The target was nucleoside 2-deoxyribosyltransferase from Bacteria candidate phyla.

Target sequence: MSNNKKTIVICSSANFYKHALEVSEQLKEMGYKTLVPITIKKMKRSGNFNASDYRIWFKNPDAFKRKTYLMRNHFNKIAKSDAVLVVNDEKRGIKGYIGANVLMEMGLALHLGKLIYIFNGVPADSPIYEEVRAMQSKIINGDLSKIKL

Starting minibinder sequence: NPSSDRQYRRAYRIVVAAGDDPDRLRFAIAAVREMRRNTDNPVFRELLSMIIADLEDALKEALAQ

Structure prediction before any mutation:
């Protein structure tokens, strides 16, 4: 039996995983399959969405192997998806925050020919504005109905 | 540590090989549970638990198709 539901993978700073989970649930209600960062599952089970509690590799350098696994795992999810949705909330006064990990994931999505949607606008003075503009991403300004797959 | 690196790569290969097939997902869950039983490294055990949860969600989704 063939399933032609479209799959959206969420890319987000861990600081935004509570919101990313809410967005994933909304996308499922709209009829999409979703893939989320694996750490969200642990946050949901524990009720603890404090991202710093999950960045154990800063205290234990051997734990960077776990970070490598998390990066590869999410690259695989992007490869299996039809589109990426970047959840880019404000972080420490920076609107539309996109960190290094998410930017790498967007670069992979571009290379693989995936559609890239961005939840919030990225300010023109962002140091990554040129890169984000070149990736042909579509800003949805919080309106999930703008996703067209 | 080469032994540790091999175990992380093995876990990743198990997940990739499972894809979306229910029978392969069941096998992957069992294999990762065995890996968890066989390590006393708490960081790796925690990762394996997260992988199992992710595979279980994937299995639930695959069976709902």
């Amino acid at each position: 039996m063939s399933n032609n539901k479209k799959t959206i993978v969420i890319c987000s700073s861990a600081n935004f995983y509570k919101h990313a989970l809410e967005v994933s649930e909304q996308l499922k209600e709209m009829g999409y399959k979703t893939l989320v960062p694996i750490t969200i599952k642990k946050m949901k089970r524990s009720g603890n969405f404090n991202a710093s509690d999950y960045r154990i590799w800063f205290k234990n350098p051997d734990a960077f192997k776990r970070k490598t696994y998390l990066m590869r795992n999410h690259f695989n999810k992007i490869a299996k998806s039809d589109a990426v949705l970047v959840v880019n909330d404000e972080k420490r006064g920076i609107k539309g925050y996109i960190g290094a990990n998410v930017l790498m994931e967007m670069g992979l999505a571009l290379h693989l020919g995936k559609l890239i949607y961005i939840f919030n606008g990225v300010p023109a003075d962002s140091p990554i504005y040129e890169e984000v503009r070149a990736m042909q991403s579509k800003i949805i300004n919080g309106d999930l109905s703008k996703i067209k797959l | 540590n080469p032994s540790s690196d091999r175990q992380y790569r093995r876990a990743y290969r198990i997940v990739v090989a499972a894809g979306d097939d229910p029978d392969r997902l069941r096998f992957a869950i069992a294999a990762v549970r065995e890996m968890r039983r066989n390590t006393d490294n708490p960081v790796f055990r925690e990762l394996l638990s997260m992988i199992i949860a992710d595979l279980e969600d994937a299995l639930k989704e695959a069976l709902a198709q």

All structures were generated by modelling, and their effects on binding were computed rather than measured.

## Trial 1: position 50

Changing the binder's Met50 to Asp was predicted to leave binding about the same, and the starting design remained the running best. Like methionine, the aspartate lay against the target's Ile38 and Lys42, and it added salt bridges to Lys42, Arg45 and Arg66. However, binder Ile51 lost contact with Ile38, which may have offset the gain.

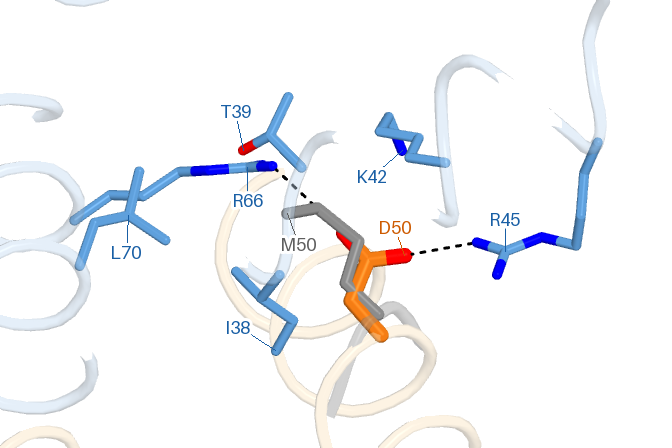
Met50 to Asp near target Ile38, Lys42, Arg45 and Arg66, with the old side chain gray, the new one orange and target residues blue. These views use one predicted model apiece and draw its polar contacts as dashes; the discussion ignores those that don't recur across predictions.

## Trial 2: positions 8 and 51

Tyr8 to Trp with Ile51 to Met was expected to reduce affinity sharply, and both edits were dropped. Tyr8, in the first helix, had rested on target Lys65 and Arg66, and Ile51, in the third, on Ile38 and Tyr69. The variant could not be placed reliably, so any misfit of the larger ring or longer chain remained conjecture.

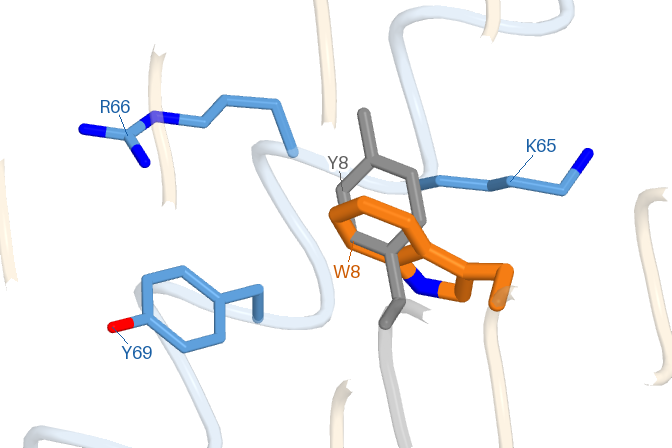
Tyr8 to Trp beside target Lys65, Arg66 and Tyr69.

## Trial 3: position 53

Ala53 to His made no appreciable difference to predicted affinity and was not kept. The imidazole lay against target Arg45, which alanine had only grazed. Possibly balancing this, binder Asp5 lost its salt bridge to target Lys65, and binder Glu61 its contact with target Lys33.

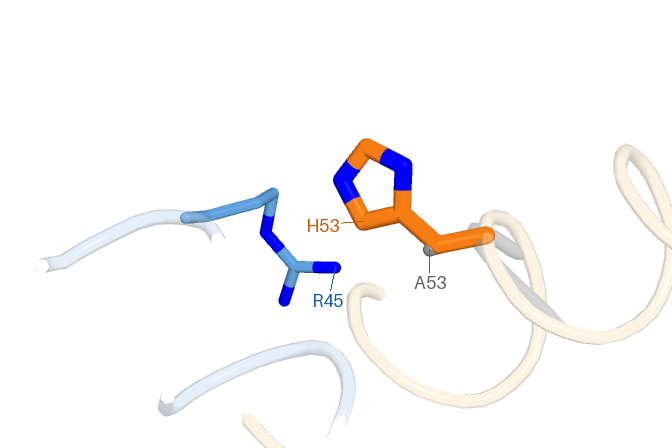
Ala53 to His next to target Arg45.

## Trial 4: positions 5 and 47

With Asp5 to Met and Leu47 to Pro, the design was expected to be a far weaker binder and was discarded. Asp5 had paired with target Lys65, while Leu47 had touched Tyr69. No dependable complex emerged. Methionine cannot form a salt bridge, and proline could have disrupted the third helix, so either edit might have been responsible.

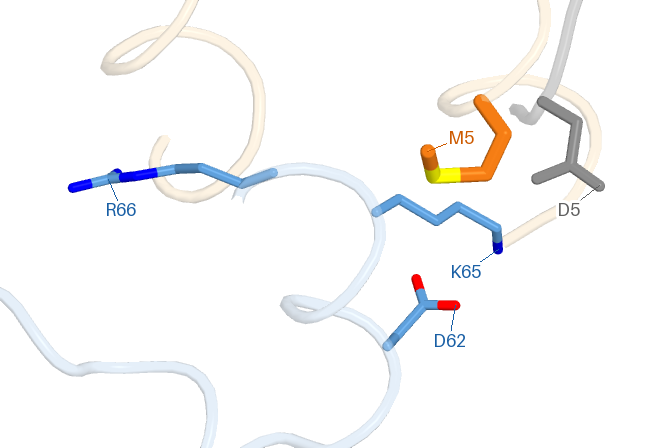
Asp5 to Met near target Asp62, Lys65 and Arg66, overlaid on the earlier design's pose.

## Trial 5: positions 50 and 54

Met50 to Lys and Asp54 to Asn were together predicted to diminish binding greatly, and neither was retained. Met50 had contacted target Ile38 and Lys42, and Asp54 had bridged Lys41 and Lys77. The new binding mode was uncertain, but adding a positive charge and removing a negative one plausibly suited this basic surface poorly.

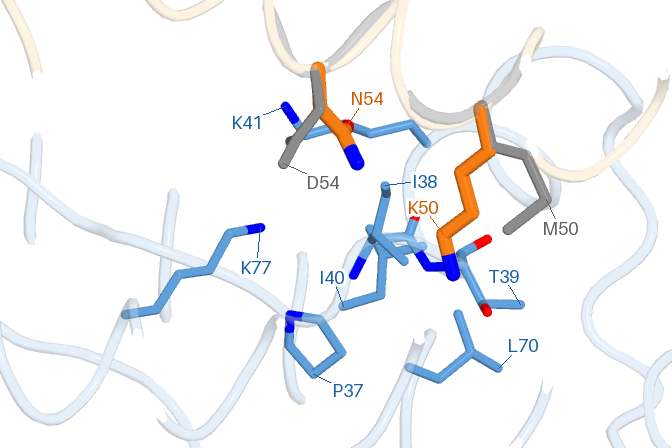
Met50 to Lys and Asp54 to Asn near target Ile38, Lys41 and Lys77, superimposed on the earlier pose.

## Trial 6: positions 20 and 46

Combining Asp20 to Glu with Glu46 to Lys was expected to reduce affinity severely, so the running best stood. Asp20, in a loop, had paired with target Lys80, and Glu46 with Lys42 and Arg66. Modelling found no convincing arrangement. Charge reversal at position 46 seemed the likelier cause, although it was not tested alone.

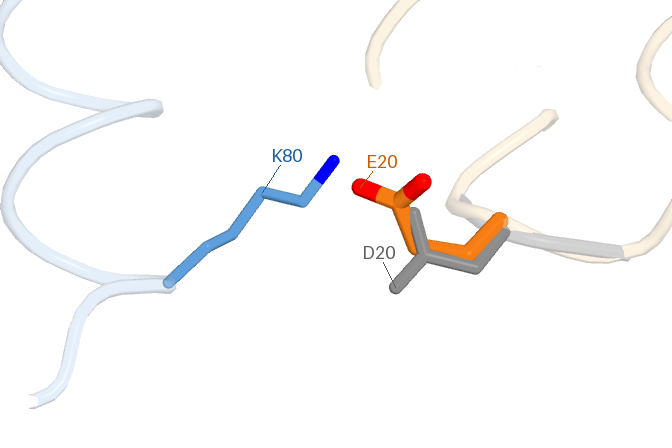
Asp20 to Glu beside target Lys80, overlaid on the earlier pose.

## Trial 7: positions 50 and 51

Met50 to Val plus Ile51 to Trp gave a design expected to be a much weaker binder, and it was set aside. Both original residues had touched target Ile38, with Ile51 also reaching Tyr69. The variant's placement was unreliable; valine's low helix propensity or crowding by tryptophan may have contributed.

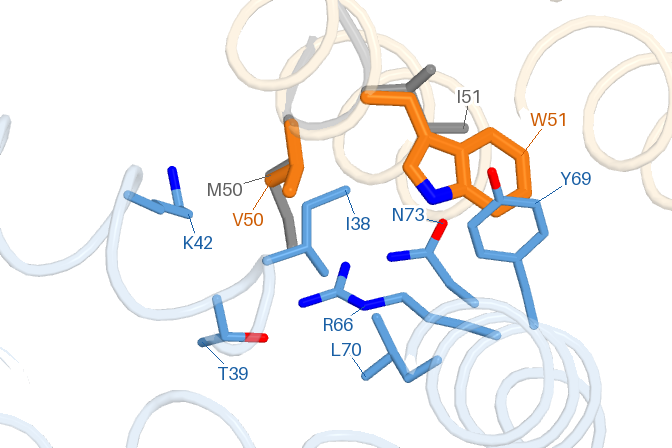
Met50 to Val and Ile51 to Trp near target Ile38, Lys42 and Tyr69, shown on the earlier pose.

## Trial 8: positions 8 and 43

Tyr8 to Asp with Val43 to His was predicted to diminish binding and was not adopted. Asp8 formed a salt bridge with target Arg66 but gave up the ring's packing against Lys65 and Arg66. His43 kept valine's contact with target Ile56 but not with Arg66. Although binder Phe44 now touched Arg66, binder Ser4, Asp5 and Glu46 each lost an interaction. The new charge pair apparently could not compensate.

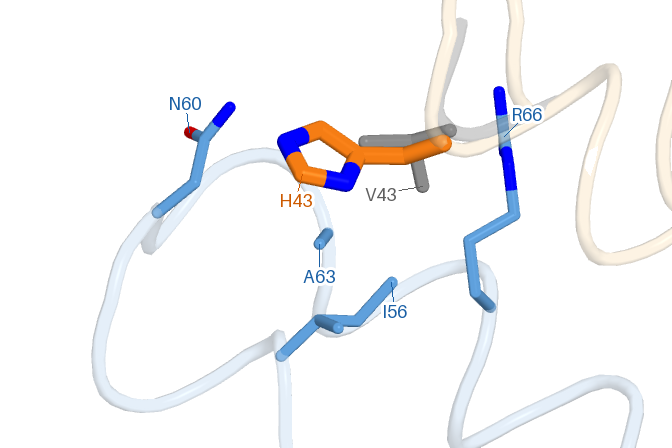
Val43 to His among target Ile56, Asn60, Ala63 and Arg66.

## Trial 9: position 12

Tyr12 to His was predicted to boost binding, and this variant became the running best. The smaller ring, in the first helix, still lay against target Tyr69 and Arg72, but lost the contact with Asn76 and the hydrogen bond to Arg72's backbone. Binder Met50 and Ile51 also drew away from target Lys42 and Ile38, respectively. These losses did not explain the improvement.

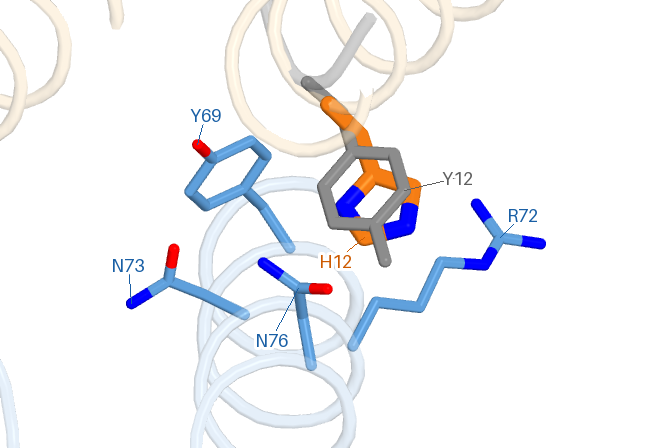
Tyr12 to His beside target Tyr69, Arg72, Asn73 and Asn76.

## Trial 10: positions 15 and 51

A large drop in predicted affinity followed Val15 to Ala with Ile51 to Tyr, and both were discarded. Val15 had only brushed target Tyr69, Asn73 and Asn76, whereas Ile51 had sat against Tyr69. No trustworthy complex was obtained. Position 51 may have had little room for a ring, though shrinking Val15 could also have mattered.

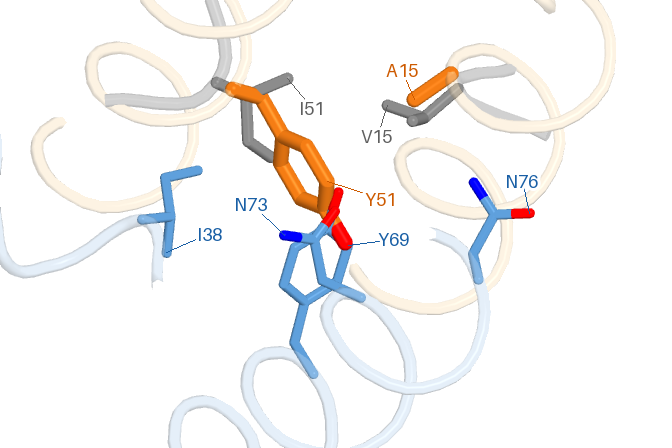
Ile51 to Tyr and Val15 to Ala near target Ile38, Tyr69, Asn73 and Asn76, overlaid on the earlier pose.

## Trial 11: position 11

Ala11 to Glu was by itself expected to reduce affinity drastically and was not kept. Alanine had made only glancing contact with target Tyr69. The variant lacked a well-defined binding mode, but the result suggested that a longer, charged side chain fitted poorly beside that ring, even on a largely basic surface.

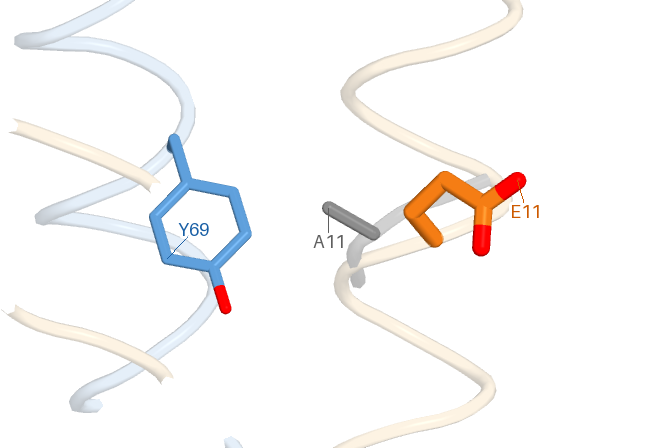
Ala11 to Glu beside target Tyr69, superimposed on the earlier pose.

## Trial 12: positions 8 and 64

The variant carrying Tyr8 to His and Ala64 to Leu was expected to be a weaker binder and was dropped. His8 retained contact with target Lys65 but lost Arg66. Neither residue at position 64 steadily touched the target, making the change of ring the more probable, though unproven, cause.

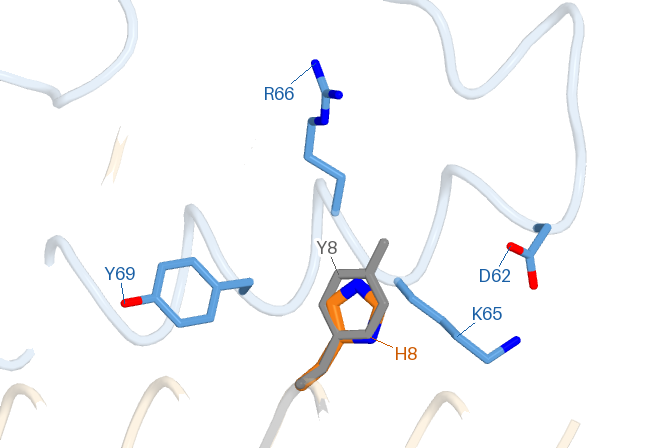
Tyr8 to His near target Asp62, Lys65, Arg66 and Tyr69.

## Trial 13: positions 33 and 46

Arg33 to Lys with Glu46 to Asp was expected to enhance affinity, and both entered the running best. Binder position 33, in the second helix, made no lasting target contact before or after. Glu46 had by then paired only with target Lys42, whereas Asp46 bridged Lys42 and Arg66. Binder Met50 also shifted from target Thr39 to Lys42. The shorter acid may have been better positioned, but its effect was not isolated.

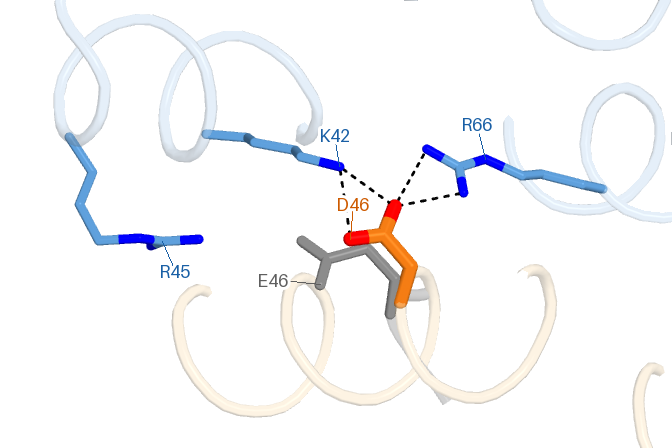
Glu46 to Asp among target Lys42, Arg45 and Arg66.

## Trial 14: positions 53 and 61

Ala53 to Gly and Glu61 to Leu were jointly predicted to diminish binding substantially, and neither was carried forward. Gly53 skimmed target Lys41 instead of Arg45, Leu61 loosened glutamate's contact with target Lys33, and binder Met50 regained target Thr39. These modest shifts hardly explained so large a loss; glycine may have destabilised the third helix, or the missing charge may have mattered.

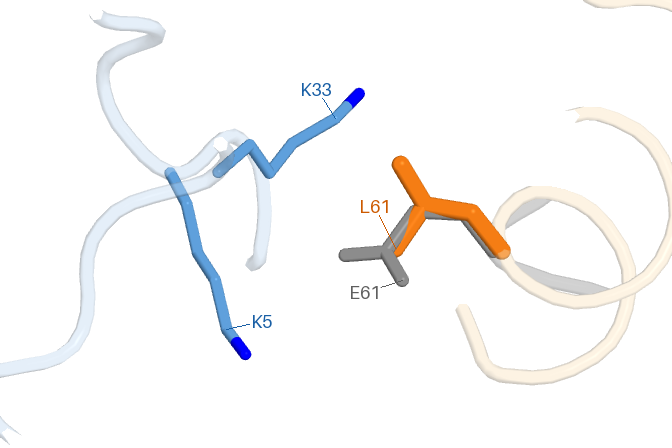
Glu61 to Leu near target Lys5 and Lys33.

## Trial 15: positions 8 and 46

Tyr8 to Phe with Asp46 to Ser was expected to yield a far weaker binder, leaving the running best unchanged. Tyr8 had lain against target Lys65, Arg66 and Tyr69, and Asp46 had bridged Lys42 and Arg66. The variant could not be positioned with confidence. Losing the acid was a plausible cause, though inseparable from losing tyrosine's hydroxyl.

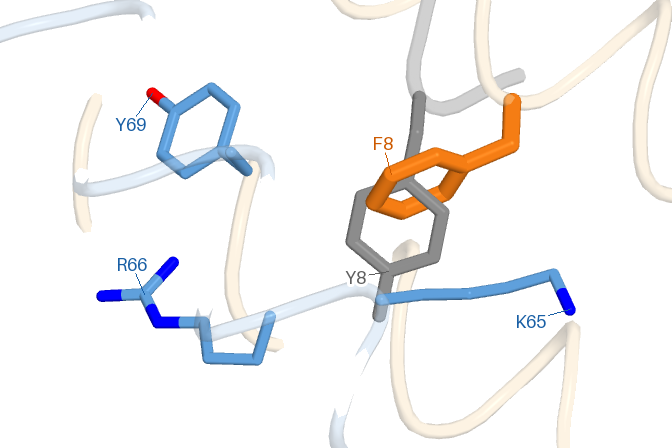
Tyr8 to Phe beside target Lys65, Arg66 and Tyr69.

## Trial 16: positions 50 and 53

Met50 to Asp with Ala53 to His was predicted to boost binding, giving a new running best. Asp50 preserved the contacts with target Ile38 and Lys42 while forming salt bridges to Lys42, Arg45 and Arg66. His53 leaned against Arg45, which alanine had scarcely reached, and binder Leu47 gained contact with Arg66. Each edit alone had been neutral in the starting design, so the benefit may have depended on their pairing or on the edits adopted since.

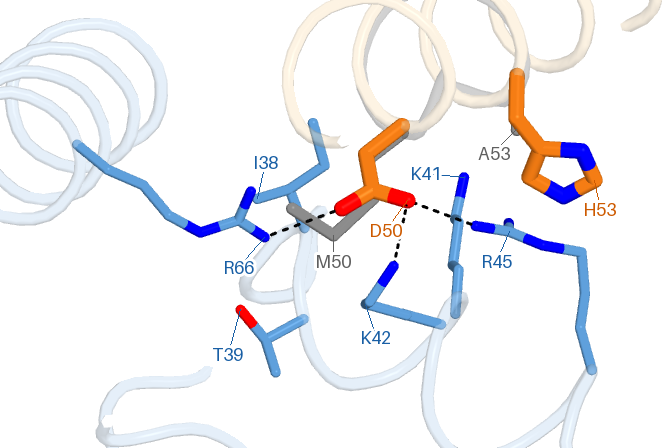
Met50 to Asp and Ala53 to His near target Ile38, Lys42, Arg45 and Arg66.

## Trial 17: position 3

Ser3 to Ala left predicted binding essentially unchanged and was not retained. Neither side chain at this loop position steadily contacted the target. The neighbouring Ser4 lost its hydrogen bond to target Lys65, apparently at little cost.

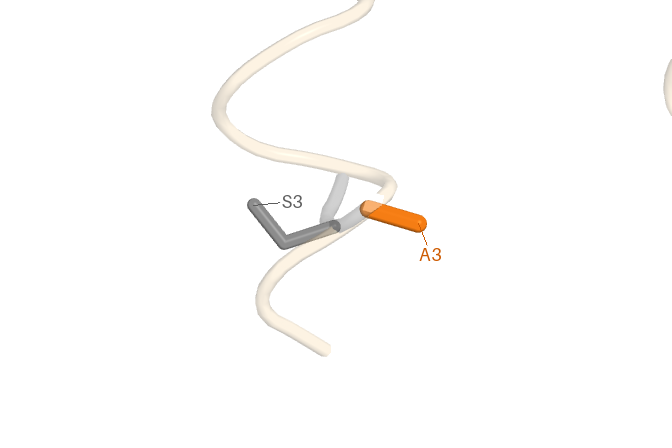
Ser3 to Ala, with no target residue close enough to be drawn.

## The final design

The best design overall came from trial 16 and was expected to be a far stronger binder than the start, with a confidently modelled interface. It carried Tyr12 to His, Arg33 to Lys, Glu46 to Asp, Met50 to Asp and Ala53 to His.

Final sequence: NPSSDRQYRRAHRIVVAAGDDPDRLRFAIAAVKEMRRNTDNPVFRDLLSDIIHDLEDALKEALAQ

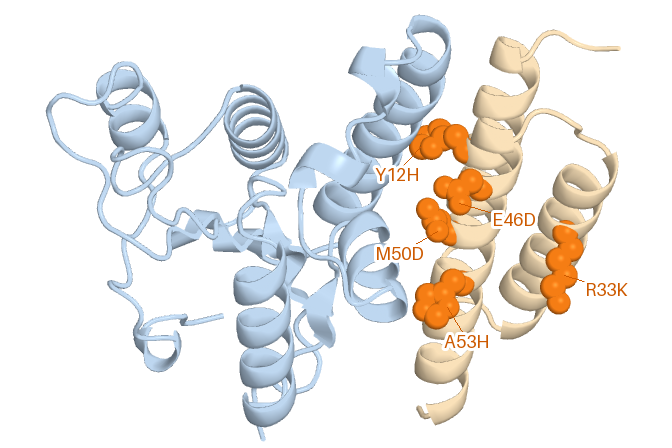
The final complex, with the target pale blue, the binder pale orange and side chains that differ from the start as orange spheres.

The predictions favored acids along the binder's third helix, facing the target's basic residues: Asp46 toward Lys42 and Arg66, Asp50 toward those two and Arg45, Asp54 toward Lys41 and Lys77, and Asp57 toward Lys41. Asp20 added a loop salt bridge to Lys80, and His53 lay against Arg45. Aliphatic binder residues supplied packing, with Val43 against target Ile56 and Arg66, and Leu47 and Ile51 against Tyr69. On the first helix, the predictions favored tyrosine at position 8, against target Lys65 and Arg66, histidine at 12, against Tyr69 and Arg72, and a small alanine at 11.

The clearest edit to avoid was glutamate at binder position 11. The predictions also disfavored variants that replaced Tyr8 or Ile51, removed the negative charge at 46 or 54, put lysine at 50, or introduced proline or glycine into the third helix, although each of those edits was tested only alongside another.